# Mutating a minibinder against a molybdopterin synthase sulfur carrier subunit

The surface covered here combines exposed strands, a loop bearing a glutamate, and a helical stretch rich in aromatic and aliphatic side chains. It belongs to the molybdopterin synthase sulfur carrier subunit of Trichogramma, and the binder is a helical protein of 90 residues. All structures and outcomes below come from computational prediction, with no experiment to confirm them.

Target sequence: MSSSSGSQQQVRVKVLFFAQARELAGVSESELLLPARLASNDLKGRLISEFHLSLIGGVFVVALNESFVEEDTHLELRESDEIAVIPPLSGGAFYDLLLVAFRMCYE

Starting binder: DEIKKSLSKEEMKKLMEELVEAFENNDEEKMEKVIDKIIDFIIEKFEEIAKPSSQARKVERLLSNARKGGYFELAILLFIVYLEELAKLQ

The two are predicted to dock like this:
């Protein structure tokens, strides 16, 4: 009897939450047990369900080890990889930039 | 102090005028360049008065990668996230 050499193992990754995503998740960082190989869309689904991100749907951006994860790709995860959850682009982000710049001009 | 603050205000005002002009001309390339300068200027000023935490440093690296990659809208998002992380030190 032989085991399949391609069977998926679970790896423990660090998950980092910034700004709005931190407020939704309730922590600044956590850990998650994930298959070593998974589709990028499945990763986002797990993040939504595990950390209560349903309010921002699937529009948040994910980075794996500081590299942005694109839709419809496959990921190879390793133990202690870092996944960053970046809050969704809102209609206010550009506007917030303008407000900060405006305050610097007039304060 | 006041002289330094006045010079900073003058520089930002020029950048804002350039942004308004680019917007009025519907010049997306110019808008992106001016916004990029605004980001640099604000980061420089904030870092003069705040020390980034390890979380802020991670966002800063993500921001740098987004800017290098030409992901303009993502860079704006990450810049706002970076400012929020810096503000938590205040």
């Amino acid at each position: 009897m032989s085991s399949s050499s391609g069977s998926q193992q679970q790896v423990r990754v660090k998950v980092l939450f910034f700004a709005q995503a931190r407020e939704l998740a309730g922590v600044s960082e956590s850990e998650l047990l994930l298959p070593a190989r998974l589709a990028s869309n499945d990763l986002k689904g797990r993040l939504i369900s595990e950390f209560h991100l349903s309010l921002i749907g699937g529009v948040f951006v994910v980075a794996l080890n500081e590299s942005f994860v694109e839709e419809d790709t496959h990921l190879e995860l390793r133990e202690s990889d870092e996944i960053a959850v970046i809050p969704p682009l809102s209609g206010g982000a550009f506007y917030d930039l303008l407000l900060v710049a405006f305050r610097m001009c007039y304060e | 102090d006041e002289i330094k603050k006045s010079l900073s205000k003058e520089e930002m005002k020029k950048l804002m005028e350039e942004l308004v002009e680019a917007f009025e001309n519907n010049d997306e390339e110019k808008m992106e360049k001016v916004i990029d300068k605004i980001i640099d200027f604000i980061i420089e000023k904030f870092e003069e008065i705040a020390k980034p935490s390890s979380q802020a440093r991670k966002v800063e690296r993500l921001l740098s990668n987004a800017r290098k990659g030409g992901y303009f809208e993502l860079a704006i998002l990450l810049f706002i996230v970076y400012l929020e992380e810096l503000a938590k030190l205040q």

Each trial mutates the current lead and is compared with it. The first lead is the starting binder, which the model cannot place reliably on the target.

## Trial 1: L62→E

Binder L62, in helix 3, has no dependable contacts yet. The short version for L62→E: likely worse binding. The placement stays uncertain, so contacts cannot explain the loss, and leucine stays.

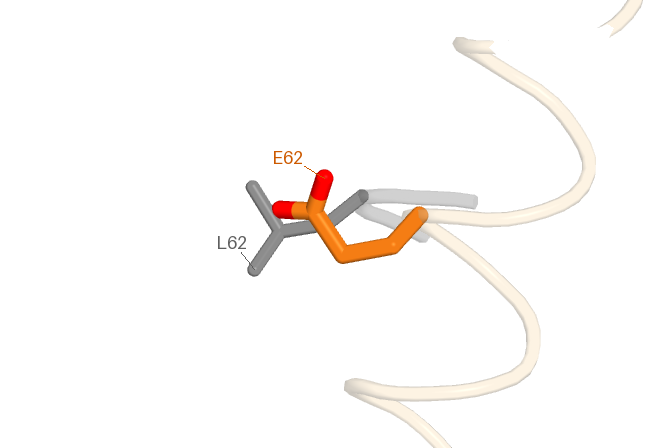
L62→E with the old binder laid onto the new pose, in the close-up colours of gray for old side chains, orange for new and blue for target residues, none of which is near enough to draw here. Each close-up shows one of several predicted models, with close polar atoms joined by dashes; some don't hold up in repeat predictions, and the text doesn't count them.

## Trial 2: V59→L

Binder V59, also in helix 3, likewise has no known partner. Lengthening it to leucine has little effect on predicted binding. The complex remains poorly defined, and the mutation is dropped.

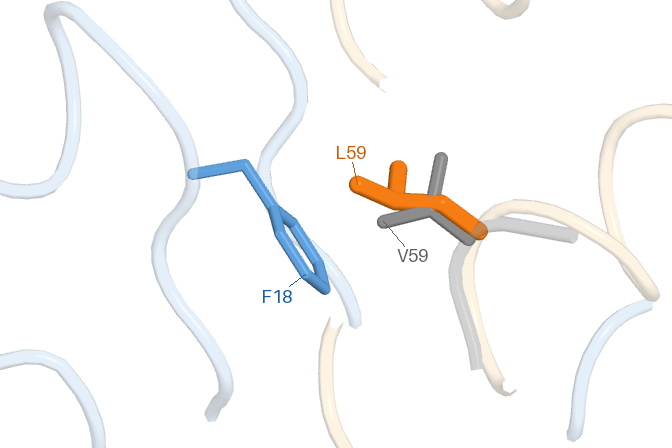
V59→L with target F18.

## Trial 3: I76→K + L77→S

These hydrophobic neighbors in binder helix 4 have no established contacts. The double variant brings a predicted affinity gain and becomes the current lead.

A defined pose emerges, with K76 against target F94 and S77 grazing target P87, P88 and L89. Lysine's long stem can cover a ring, and serine may fit more easily beside the loop, but neither can be credited alone.

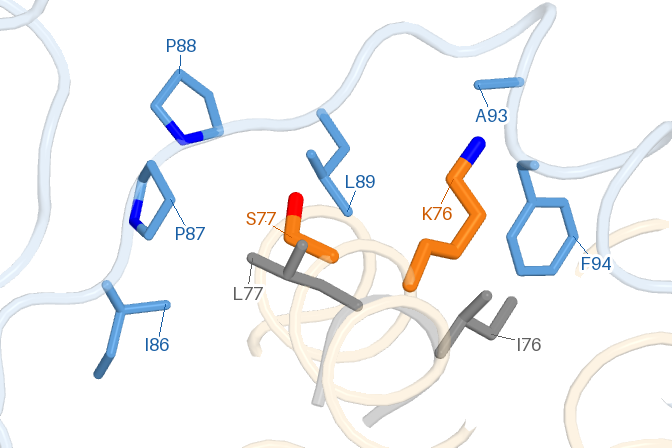
I76→K + L77→S with target I86, P87, P88, L89, A93 and F94.

## Trial 4: R61→K

R61 in binder helix 3 lies against target E66 and forms a salt bridge with it. The verdict for lysine: likely no change.

K61 still touches E66 without the bridge, suggesting that this charge pair is dispensable. Elsewhere, binder M12 gains target Y106 while binder F46 loses target M104. The lead keeps arginine.

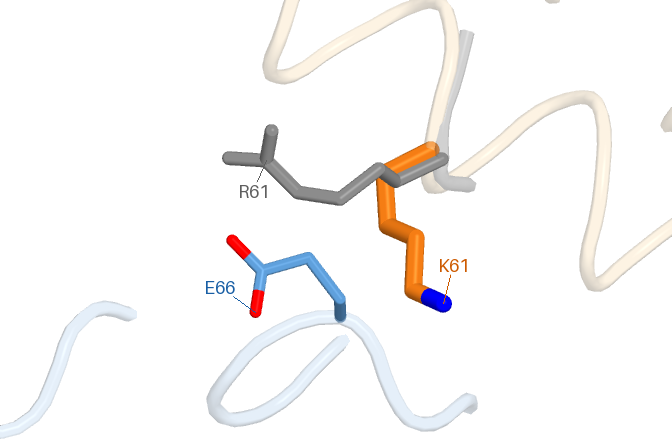
R61→K with target E66.

## Trial 5: L78→Y

L78 in binder helix 4 nestles against target F68 and I86. Introducing tyrosine severely impairs predicted binding.

The model no longer settles on a pose. A large ring with a polar hydroxyl probably fits this hydrophobic spot badly, and leucine stays.

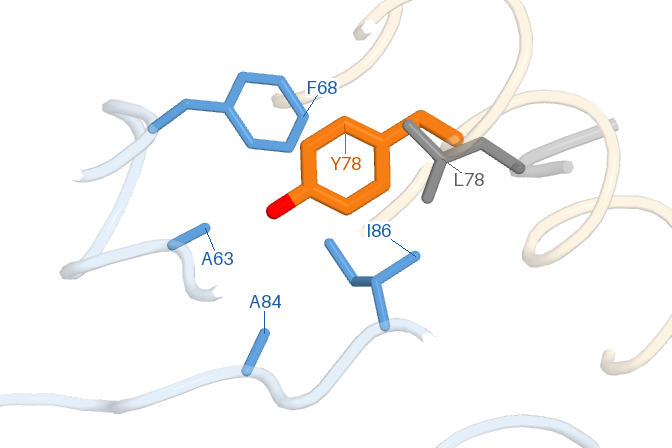
L78→Y with target A63, F68, A84 and I86.

## Trial 6: L83→D

Further along binder helix 4, L83 rests on target A101. The aspartate variant suffers a large predicted affinity loss and is discarded.

Again the placement becomes unreliable. A carboxylate against a nonpolar helix face would give up water without finding a partner, which may explain the damage.

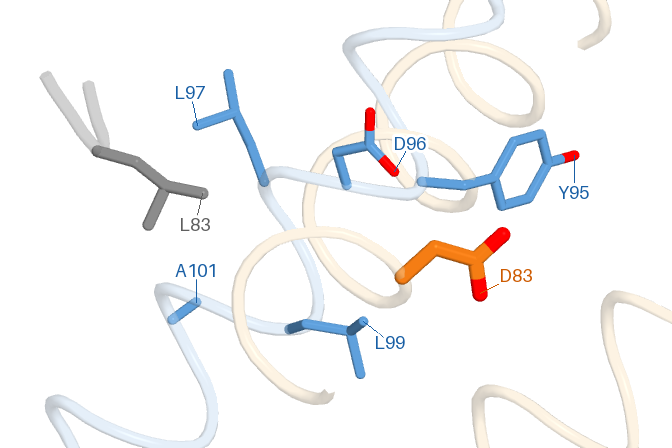
L83→D laid onto the earlier design's pose, with target Y95, D96, L97, L99 and A101.

## Trial 7: K58→Q

K58 in binder helix 3 touches target L16 and forms a salt bridge with target E82. In short, glutamine likely means worse binding.

Q58 contacts target F18 instead, and binder M16 picks up target L98 and L99. These gains apparently cannot replace the lost charge pair and L16 contact, so lysine stays.

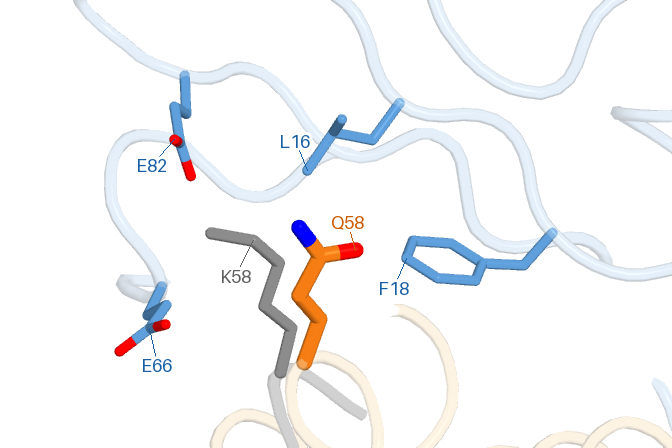
K58→Q with target L16, F18, E66 and E82.

## Trial 8: I42→V

I42 in binder helix 2 meets target A101. Trimming it to valine weakens predicted binding, and the lead is unchanged.

V42 makes no consistent contact. Binder L19 and F23 gain contacts around target F94, while binder M12, I35 and K45 lose theirs with target F102, F94 and C105, respectively. Removing one methyl group seems to shift how the helices sit together.

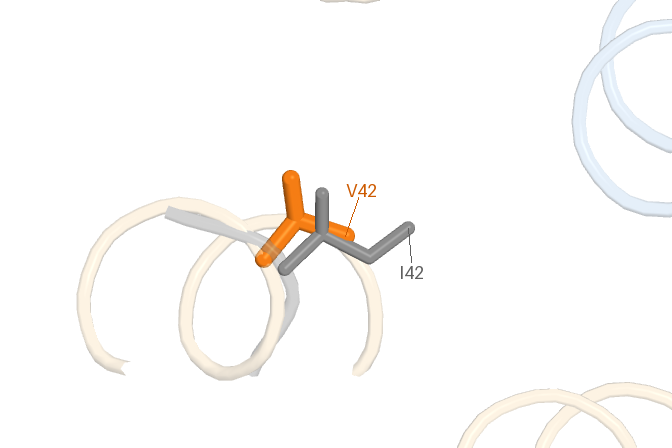
I42→V with the old binder laid onto the new pose and no target residue near enough to draw.

## Trial 9: N65→L

N65 in binder helix 3 hydrogen-bonds to the backbone of target E66. The leucine variant shows a predicted affinity loss and is set aside.

L65 only brushes target E66 and F68, although binder L62 gains target A63. The likely cost is the hydrogen bond, which leucine's side chain cannot make.

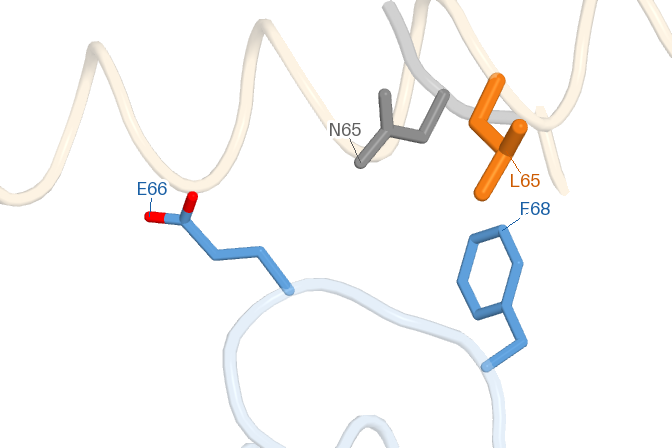
N65→L with target E66 and F68.

## Trial 10: Q90→Y

Q90, the binder's last residue, has no lasting contact with the target. The short version for Q90→Y: likely no change. Tyrosine finds no partner either, so it is not kept.

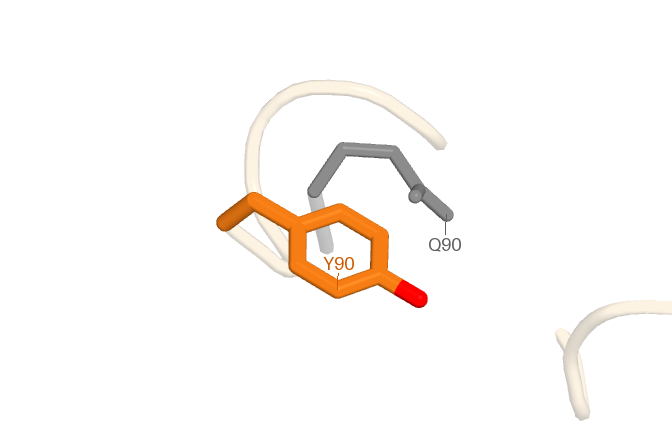
Q90→Y with the old binder laid onto the new pose and no target residue within drawing range.

## Trial 11: N65→K

Binder N65 still holds its hydrogen bond to the target E66 backbone. Introducing lysine improves predicted binding, and this variant becomes the current lead.

K65 preserves the bond, while binder L62 gains target A63 and binder R61 loses its packing against E66. The A63 contact also appeared with leucine at 65, so the better explanation may be a hydrogen-bond donor that adds positive charge near an acidic residue.

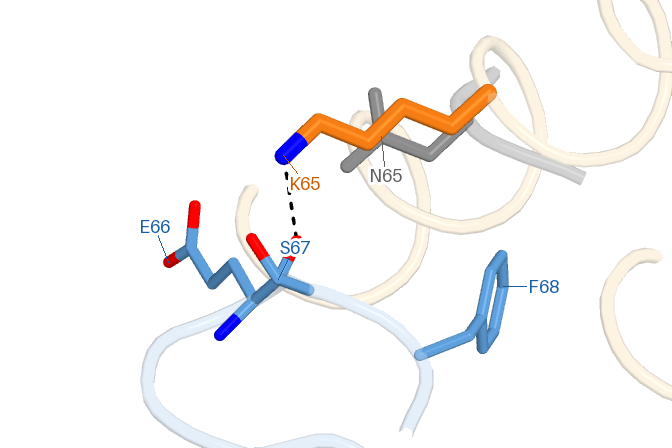
N65→K with target E66, S67 and F68.

## Trial 12: K65→F + V81→F

Binder K65 bonds to the target E66 backbone, and V81 in binder helix 4 touches target F18. The double variant gives a large predicted affinity loss and is rejected.

No dependable pose remains. Phenylalanine removes the donor at 65 and may crowd position 81, but the two effects cannot be separated.

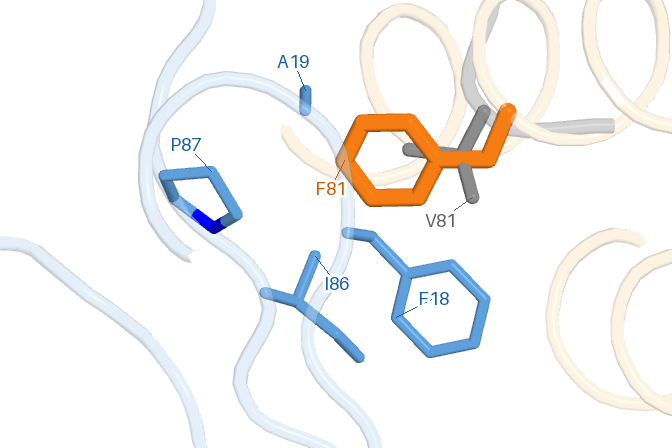
V81→F with target F18, A19, I86 and P87.

## Trial 13: Q55→R

Q55 in binder helix 3 only skims target L16, F18 and E29. The verdict for arginine: likely better binding, making this the current lead.

R55 hydrogen-bonds to the backbones of target F17 and S28 and lies against F18. Binder K58 also gains contact with target L16 and a salt bridge to E66. Arginine's reach and multiple donors plausibly outweigh repulsion from nearby target R22.

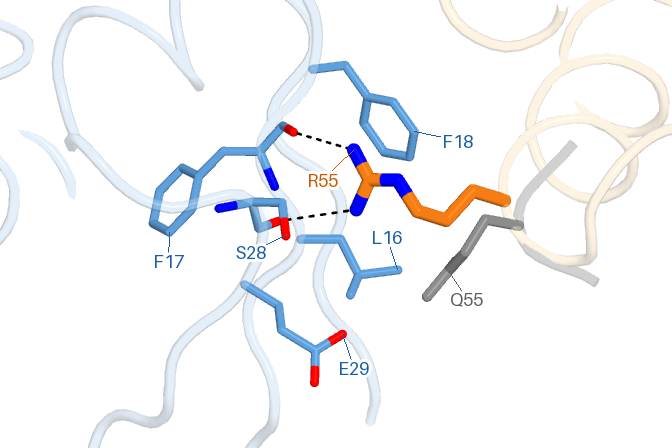
Q55→R with target L16, F17, F18, S28 and E29.

## Trial 14: M12→F

M12 in binder helix 1 leans on target F102. Phenylalanine leaves predicted binding about the same. It touches the same ring, suggesting that either hydrophobic side chain serves, and the lead keeps methionine.

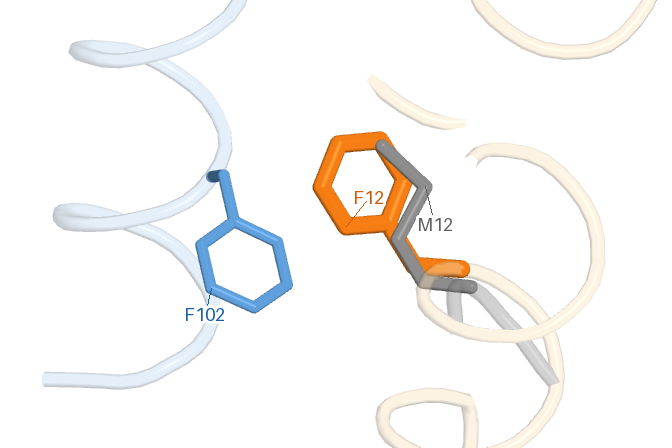
M12→F with target F102.

## Trial 15: F79→L

F79 in binder helix 4 contacts target F94 and L98. The leucine variant comes out at about equal predicted affinity and is not adopted.

L79 retains only F94, and binder L83 loses target A101. The contacts alone do not explain why these losses cost so little.

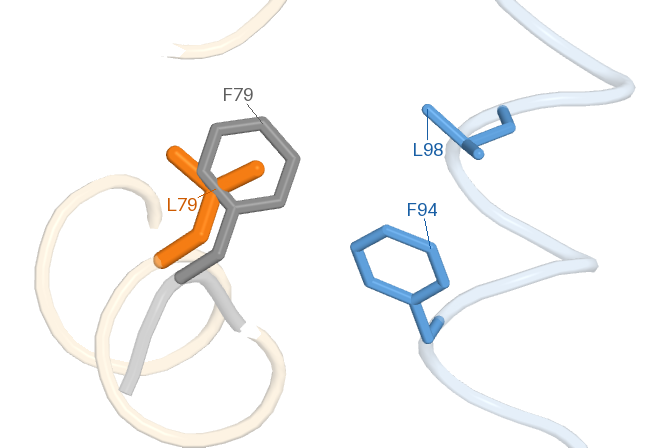
F79→L with target F94 and L98.

## Trial 16: L78→F

Binder L78 sits against target F68 and I86. In short, phenylalanine likely means worse binding, so leucine stays.

F78 keeps both partners, binder K65 gains a hydrogen bond to target S67, and binder S77 settles against target P88. More contact need not mean a better fit: since tyrosine also fared badly, a rigid ring may be too bulky here.

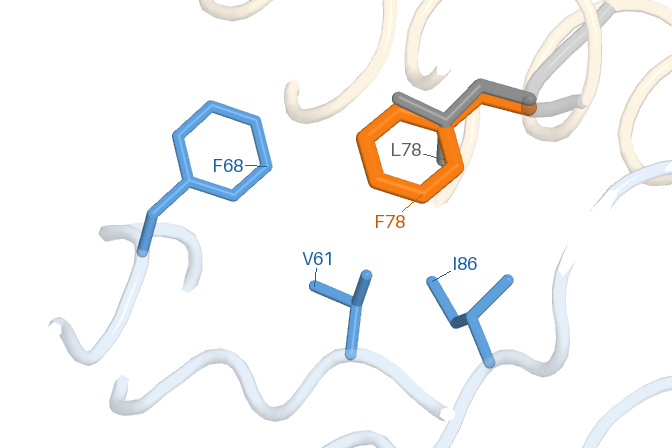
L78→F with target V61, F68 and I86.

## Trial 17: F41→N

F41 in binder helix 2 presses against target Y106. Introducing asparagine improves predicted binding, and the mutation is kept.

N41 hardly reaches Y106, but binder K45 now contacts that ring and binder I39 meets target F94. Removing bulk may let helix 2 settle more favorably.

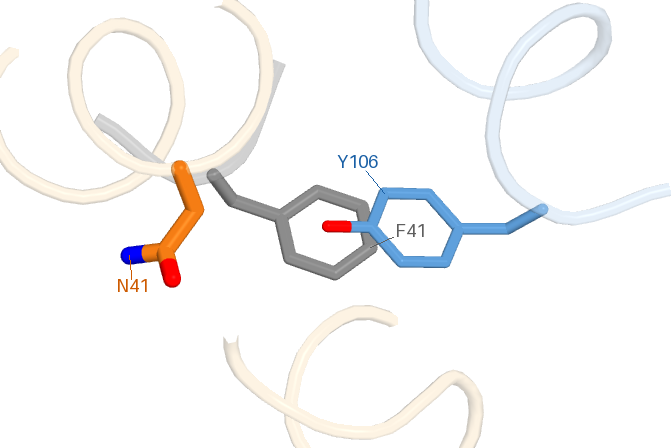
F41→N with target Y106.

## The final design

The best design carries F41→N + Q55→R + N65→K + I76→K + L77→S. Its predicted binding is far better than the starting binder's, and its interface is modelled with confidence.

Final binder: DEIKKSLSKEEMKKLMEELVEAFENNDEEKMEKVIDKIIDNIIEKFEEIAKPSSRARKVERLLSKARKGGYFELAKSLFIVYLEELAKLQ

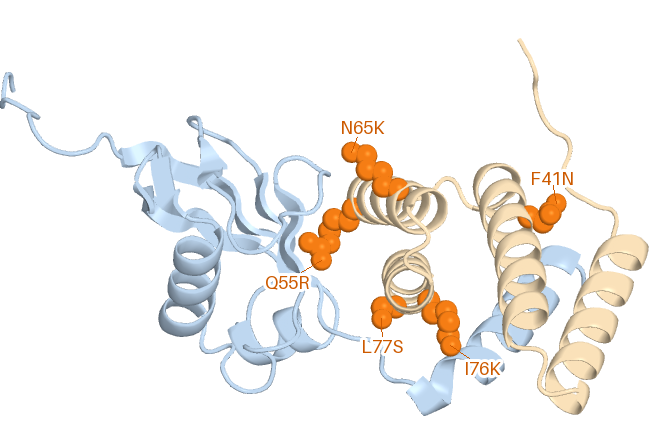
The final complex, with the target pale blue, the binder pale orange and side chains that differ from the start as orange spheres.

## What this target wants

The predictions favor hydrophobic cover along the target helix from F94 to Y106, supplied by binder residues including M12, M16, I35, I42, F79, I80 and L83. Size matters locally: isoleucine is preferred to valine at 42, and leucine to an aromatic at 78, opposite target F68 and I86. Binder positions 12 and 79 tolerate the hydrophobic swaps tried.

On binder helix 3, they favor long, positively charged donors: R55 for the backbones of target F17 and S28, K58 for target E66 and E82, and K65 for the E66 backbone and S67. They also favor the smaller, polar N41 and the pair K76 and S77, whose serine ends up hydrogen-bonded to the target L89 backbone.

The changes they disfavor are acids at binder 62 or 83, rings at 78, loss of charge at 58, and a nonpolar side chain at 65.